Reshaping a minibinder against a GyrI-like protein

The starting design was a helical minibinder of 85 residues, modelled with its third and fourth helices and their connecting loop lying against a GyrI-like small molecule binding domain-containing protein from Bacillota.

Target: MYFRYHVNYDSPKTGQPVGLFVAVWHLVGKCLTEEETQEYWKNRKYFEEALPIPPFYSDGNTIGAVTWFKNNDKTSKLVNKLEFYFRMLKKYNVSVEVTETDSPGKIIYEDDYQVGVVASDIEK

Starting design: MKIKEIKEKFYSNFKEEVEEAIKLIENEEDEEKVKEIAKKLAEDPKVRELAKAFMKASEEYAESPYGNYPLDKVLALAYNASLKQ

In silico complex, binder last:
């Protein structure tokens, strides 16, 4: 079982709803206050240290992969740390949803916390 | 221009100032000095072009911009400083 937090607008790169982390990144430099922007960078540092960084990010995610959390003990602790992201999206009126599935897509990357997937049509 | 290429050009062309800012960011020190470095960097038209390109290209991230938060912060601060020029 995999789950993903996302918003209601799509990424042109993947055709999928934009993920939680990118949704808040879209607010940086547009509407976050100075104090909120400082808190953004603290939270971003935390997650860059707490989650393995899939290698496709180093190339700017040119393959358009989407990550899904695994449902396990390691990720349940991290979900509690997402409060800032949910609070910013709520404050700025961006709806966030959770999707759960056993079939998130073609798995091209995996670690203890997450899988990176692409749609079968993107691979063609 | 892809994000990786933007970051590589920014880092290589302005290495000394960028490395100083990255070190301060990684140590969580002297936020005002970091902003000062970014403002000085943004005086260069090449920096303004790269920072604008970075912010635009990063809007197309699908899942996460993660992987180099100190460099991304320097570019974002330089972009913000360029808007005040």
């Amino acid at each position: 079982m995999y789950f993903r937090y996302h918003v209601n607008y799509d990424s042109p790169k993947t055709g999928q709803p934009v993920g939680l982390f990118v949704a808040v990144w879209h607010l940086v430099g547009k509407c976050l206050t100075e104090e909120e922007t400082q808190e953004y960078w603290k939270n971003r540092k935390y997650f860059e240290e707490a989650l393995p960084i899939p290698p496709f990010y180093s190339d700017g995610n040119t393959i358009g992969a989407v990550t899904w959390f695994k449902n396990n003990d390691k990720t349940s602790k991290l979900v509690n740390k997402l409060e800032f992201y949910f609070r910013m999206l709520k404050k700025y009126n961006v709806s966030v949803e959770v999707t759960e599935t056993d079939s998130p897509g073609k798995i091209i990357y995996e670690d203890d916390y997450q899988v990176g997937v692409v749609a079968s049509d993107i691979e063609k | 221009m892809k994000i990786k290429e933007i970051k590589e050009k920014f880092y290589s062309n302005f290495k000394e100032e960028v490395e100083e800012a990255i070190k301060l960011i990684e140590n969580e020190e002297d936020e005002e000095k970091v902003k000062e470095i970014a403002k000085k960097l943004a005086e260069d038209p090449k920096v303004r072009e790269l920072a604008k390109a970075f912010m635009k290209a990063s809007e197309e991230y699908a899942e996460s911009p993660y992987g180099n938060y100190p460099l991304d912060k320097v570019l974002a601060l330089a972009y913000n400083a360029s808007l005040k020029q």

The third helix rested on target Trp25, the loop reached target Phe21 and Tyr57, and the fourth helix met target Trp41, Arg44 and Glu48. All structures and binding outcomes here were computed, and none was measured. Each trial modified the best design so far, called the reference.

1. A62S replaced a loop alanine that touched target Thr14 and shared a backbone hydrogen bond with target Gly19. Predicted affinity was essentially unchanged, and the reference stayed. Serine instead met target Lys13 and hydrogen-bonded to target Asn61, apparently an even trade.

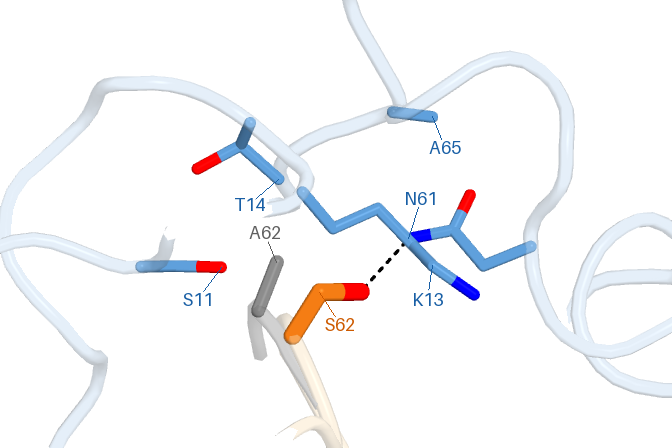
A62S near target Lys13, Thr14 and Asn61, with the old side chain gray, the new one orange and target residues blue. Here and below, any dashes link polar atoms that lie close in one sampled model; some don't hold up in repeat predictions, and the text doesn't count them.

2. E28Q/Y61F/D72E altered salt bridges to target Lys45 and Arg44, from Glu28 and Asp72 respectively, and a tyrosine touching target Gly60. The variant scored far below the reference. It had no reliable placement, and the cost could not be assigned to any one replacement.

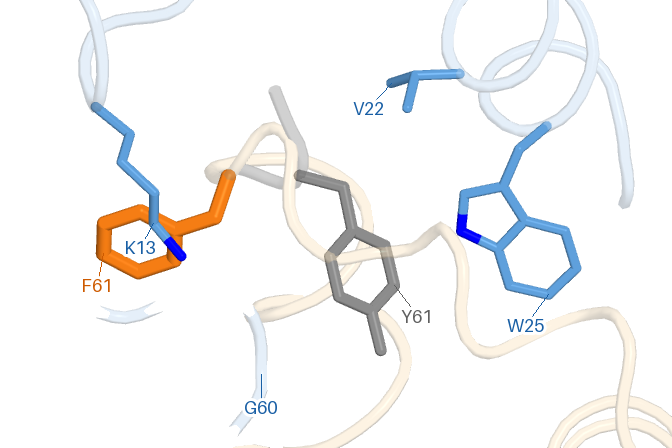
Y61F laid onto the earlier pose, near target Val22, Trp25 and Gly60.

3. K73V replaced a fourth-helix lysine lying against target Trp41. Predicted affinity fell sharply, and the binding mode became uncertain. Short, branched valine may have lacked the reach to cover the ring, and it suits helices less well.

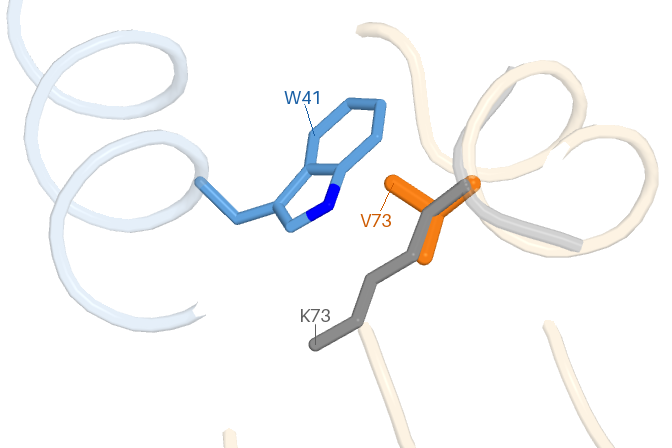
K73V laid onto the earlier pose, beside target Trp41.

4. E59F/E63D/Y66G changed three interface residues. Glu59 had bonded to target His26 and Lys30, Glu63 had paired with target Arg4, and Tyr66 had rested on target Phe21, Arg44 and Glu48. The combination was predicted to boost binding and became the reference. Phe59 lay against target Trp25 and His26, while Asp63 kept the salt bridge and added hydrogen bonds to target Tyr57 and Thr67. Together these gains plausibly outweighed the packing that Gly66 gave up.

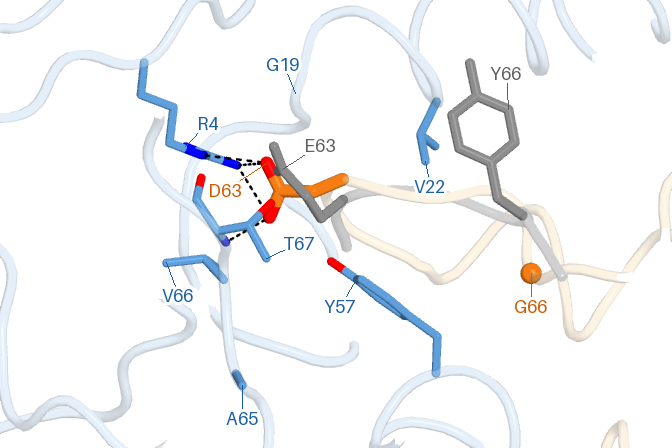
E63D and Y66G, with target Arg4, Tyr57, Val66 and Thr67.

5. S64R lengthened a loop residue that now touched only target Tyr57. Predicted affinity increased, and this variant became the reference. Arginine lay among target Phe21, Leu51, Ile53 and Tyr57 and hydrogen-bonded to the backbone of target Phe47, Leu51 and Pro52. It probably suited the site by pairing a long nonpolar stem with a tip that donates several hydrogen bonds.

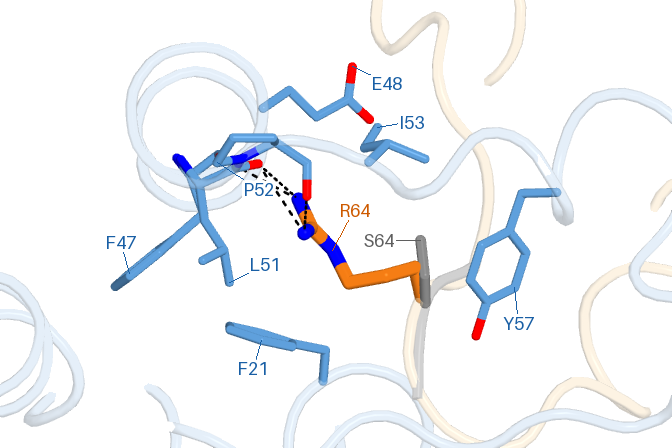
S64R among target Phe21, Phe47, Leu51, Pro52, Ile53 and Tyr57.

6. Y61P/Y69E removed two tyrosines, the first touching target Tyr57, Gly60 and Asn61, the second target Trp41, Lys45 and Glu48. The pair was predicted to diminish binding greatly, and no dependable complex emerged. Proline may have strained the loop, or glutamate may have been repelled by target Glu48.

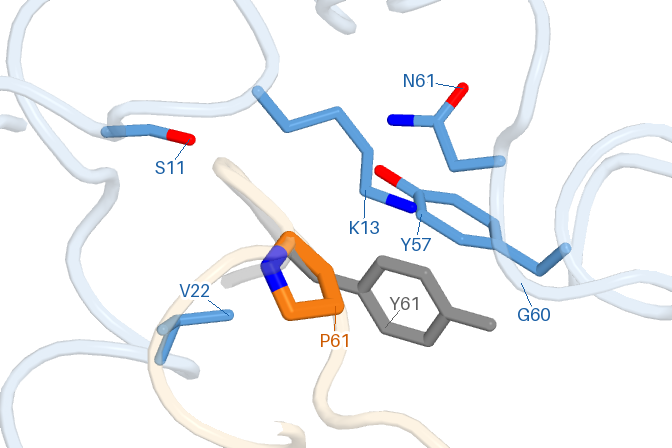
Y61P near target Tyr57, Gly60 and Asn61.

7. F54M/D63Q/K73D changed the residues contacting target Trp25, Arg4 and Trp41, respectively. Predicted affinity dropped steeply, with no trustworthy pose. Neutral glutamine could not have kept the salt bridge to target Arg4, though either of the other replacements may also have mattered.

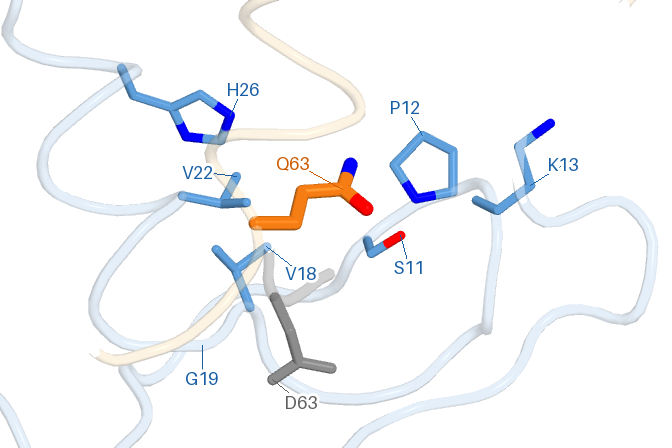
D63Q laid onto the earlier pose, near target Gly19, Val22 and His26.

8. K73E reversed the charge of the lysine on target Trp41. It scored below the reference. Glutamate still touched the ring, so contact alone seemed insufficient. As with valine, the loss may reflect an aromatic face preferring a long, positively charged neighbour.

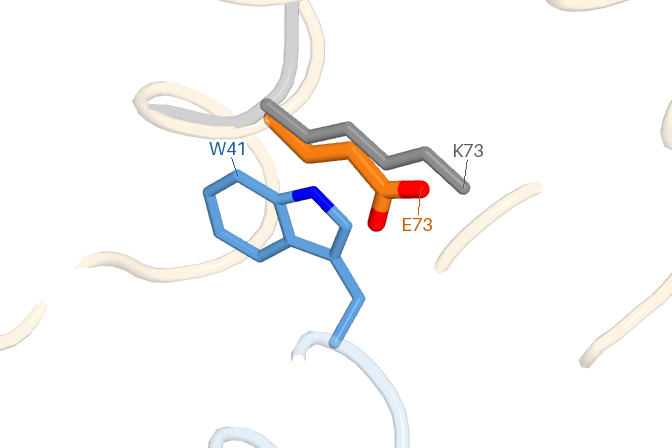
K73E beside target Trp41.

9. S58I/Y69E replaced a serine hydrogen-bonded to target Trp25 and the tyrosine spanning target Trp41, Lys45 and Glu48. Predicted affinity decreased greatly, leaving the placement unresolved. Isoleucine has no hydroxyl to keep that bond. Y69E had now appeared in two large losses, but never alone.

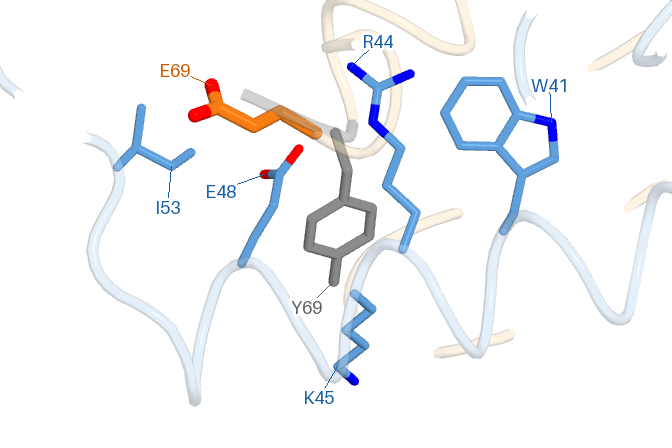
Y69E laid onto the earlier pose, with target Trp41, Arg44, Lys45 and Glu48.

10. I3T changed a first-helix residue that only grazed target Tyr57 and Gly60. The variant scored level with the reference and was not kept. Threonine made no lasting contact, suggesting that this position contributed little.

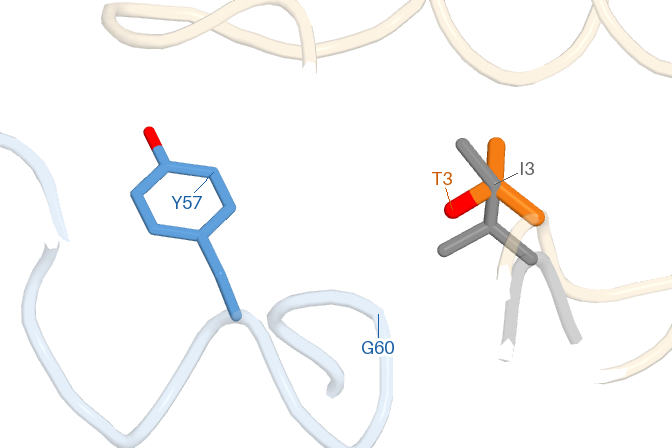
I3T near target Tyr57 and Gly60.

11. F54V shrank a third-helix phenylalanine resting on target Trp25. Predicted affinity fell a long way. Valine lost that contact, and binder Phe59 also lost its packing on target Trp25 and its hydrogen bond to target His26. The branched side chain may have unsettled the helix.

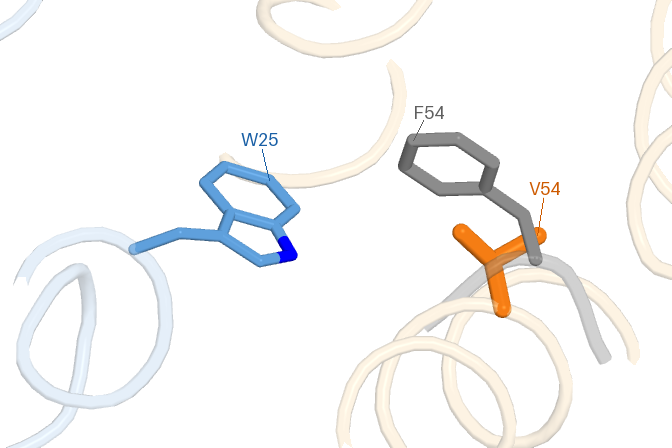
F54V near target Trp25.

12. G67I added bulk at a loop glycine that brushed target Arg44, Glu48 and Ile53. Predicted affinity held steady, so the reference remained. Isoleucine packed against target Ile53 and Tyr57, but a backbone hydrogen bond from binder Asp63 to target Val22 disappeared, perhaps offsetting the gain.

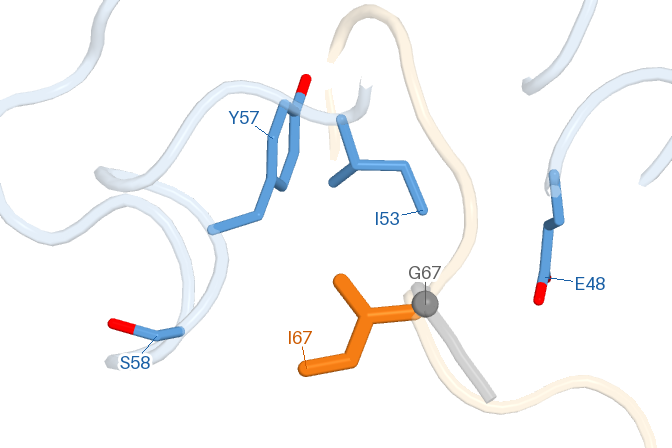
G67I with target Glu48, Ile53 and Tyr57.

13. Y61E/N68K replaced the tyrosine on target Tyr57, Gly60 and Asn61, and an asparagine whose backbone bonded to target Glu48. The pair was predicted to diminish binding. Glu61 gained a salt bridge to target Lys13, but Lys68 scarcely reached target Glu48, and binder Asp63 lost backbone bonds to target Val22 and Tyr57. The new ion pair apparently could not repay those losses.

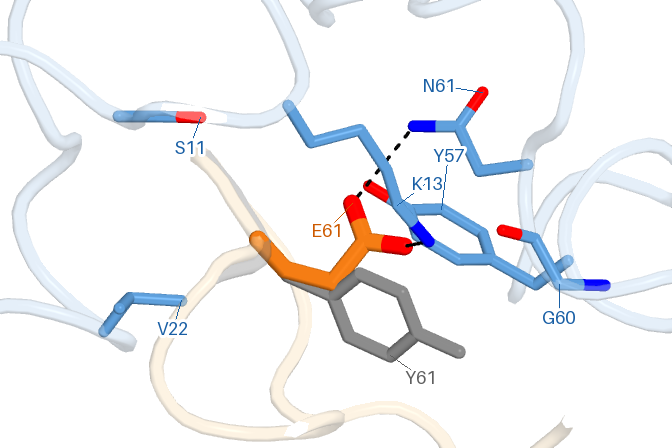
Y61E near target Lys13, Tyr57 and Asn61.

14. F54H put a different ring in place of the phenylalanine on target Trp25. Predicted affinity barely moved, and the reference stood. Like valine, histidine made no steady target contact, yet binder Phe59 kept its hold. Position 54 therefore probably mattered more for supporting the helix than for touching the target.

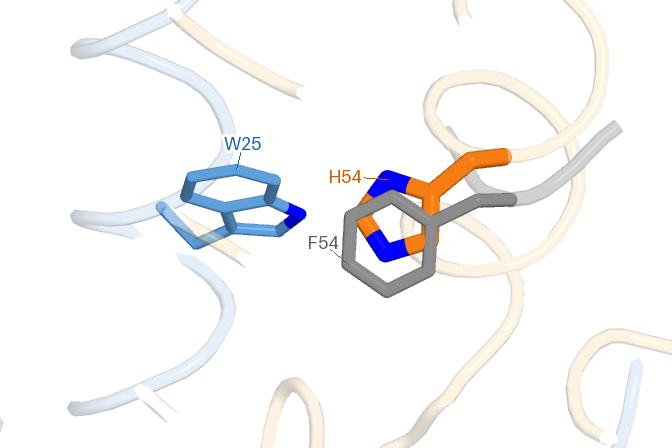
F54H near target Trp25.

15. F59Q/D72P/K73E altered Phe59 on target Trp25 and His26, Asp72 paired with target Arg44, and Lys73 on target Trp41. The variant scored far below the reference. Gln59 no longer covered target Trp25, and Pro72 gave up the salt bridge and may have distorted its helix. K73E alone had cost less, so the other two likely added to the loss.

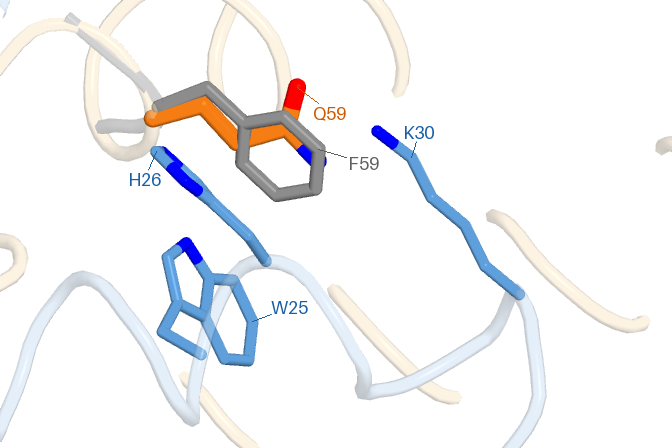
F59Q with target Trp25, His26 and Lys30.

16. Y61F/D63G/K73R changed the tyrosine near target Tyr57, the aspartate bonded to target Arg4, Tyr57 and Thr67, and the lysine on target Trp41. Predicted affinity decreased sharply. Arg73 still met the tryptophan, but Phe61 touched only target Gly60, and Gly63 lost all of the aspartate's bonds. That last change seemed the likeliest cause, though it was not isolated.

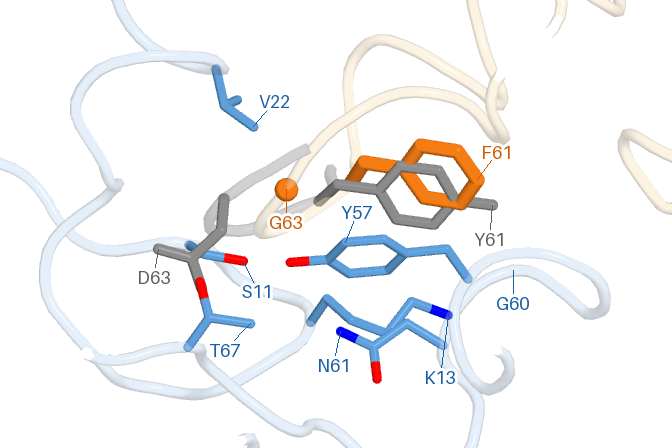
D63G and Y61F near target Tyr57, Gly60 and Thr67.

17. Y61Q/N80W replaced the tyrosine on target Tyr57, Gly60 and Asn61, and a fourth-helix asparagine that just reached target Gly29. Predicted affinity rose, making this the new reference. Gln61 stayed against target Tyr57 and hydrogen-bonded to the backbone of target Gly60, while Trp80 covered target Val28 and Gly29. The added bond, the broader nonpolar contact or both could explain the gain.

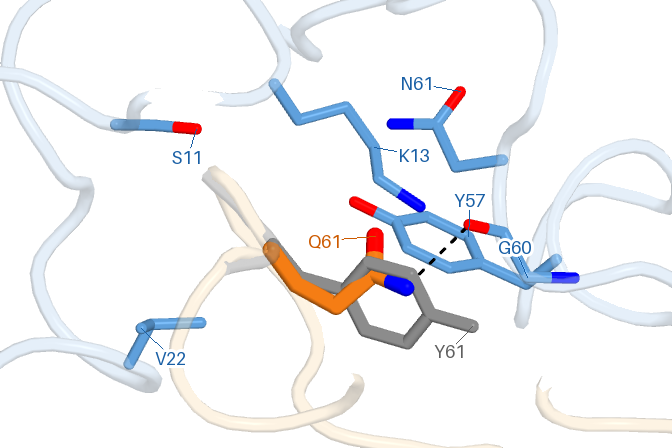
Y61Q near target Tyr57, Gly60 and Asn61.

That design was the best overall, carrying E59F/Y61Q/E63D/S64R/Y66G/N80W. It had a confidently modelled interface and scored far above the starting design.

Final design: MKIKEIKEKFYSNFKEEVEEAIKLIENEEDEEKVKEIAKKLAEDPKVRELAKAFMKASFEQADRPGGNYPLDKVLALAYWASLKQ

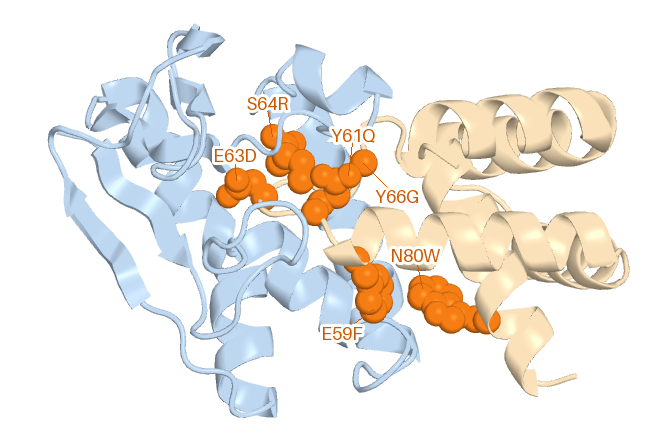
The final complex, with the target pale blue, the binder pale orange and side chains that differ from the start as orange spheres.

For this target, the predictions most clearly favored arginine at binder position 64, reaching past target Phe21 and Tyr57 to the backbone around Leu51. They also favored lysine at 73 against target Trp41, and a ring at 54, where histidine served as well as phenylalanine.

Combined replacements gave less certain support to an aromatic residue at binder position 59 and a small hydroxyl at 58 beside target Trp25, aspartate at 63 facing target Arg4, tyrosine at 69 by target Glu48, and aspartate at 72 facing target Arg44. Glutamine at 61 and tryptophan at 80 were favored as a pair.

The predictions argued against valine at binder positions 54 or 73 and glutamate at 73, and more tentatively against glutamate at 69, proline at 61 or 72, and losing the charge at 63. New contacts at 62 and 67 brought no predicted gain.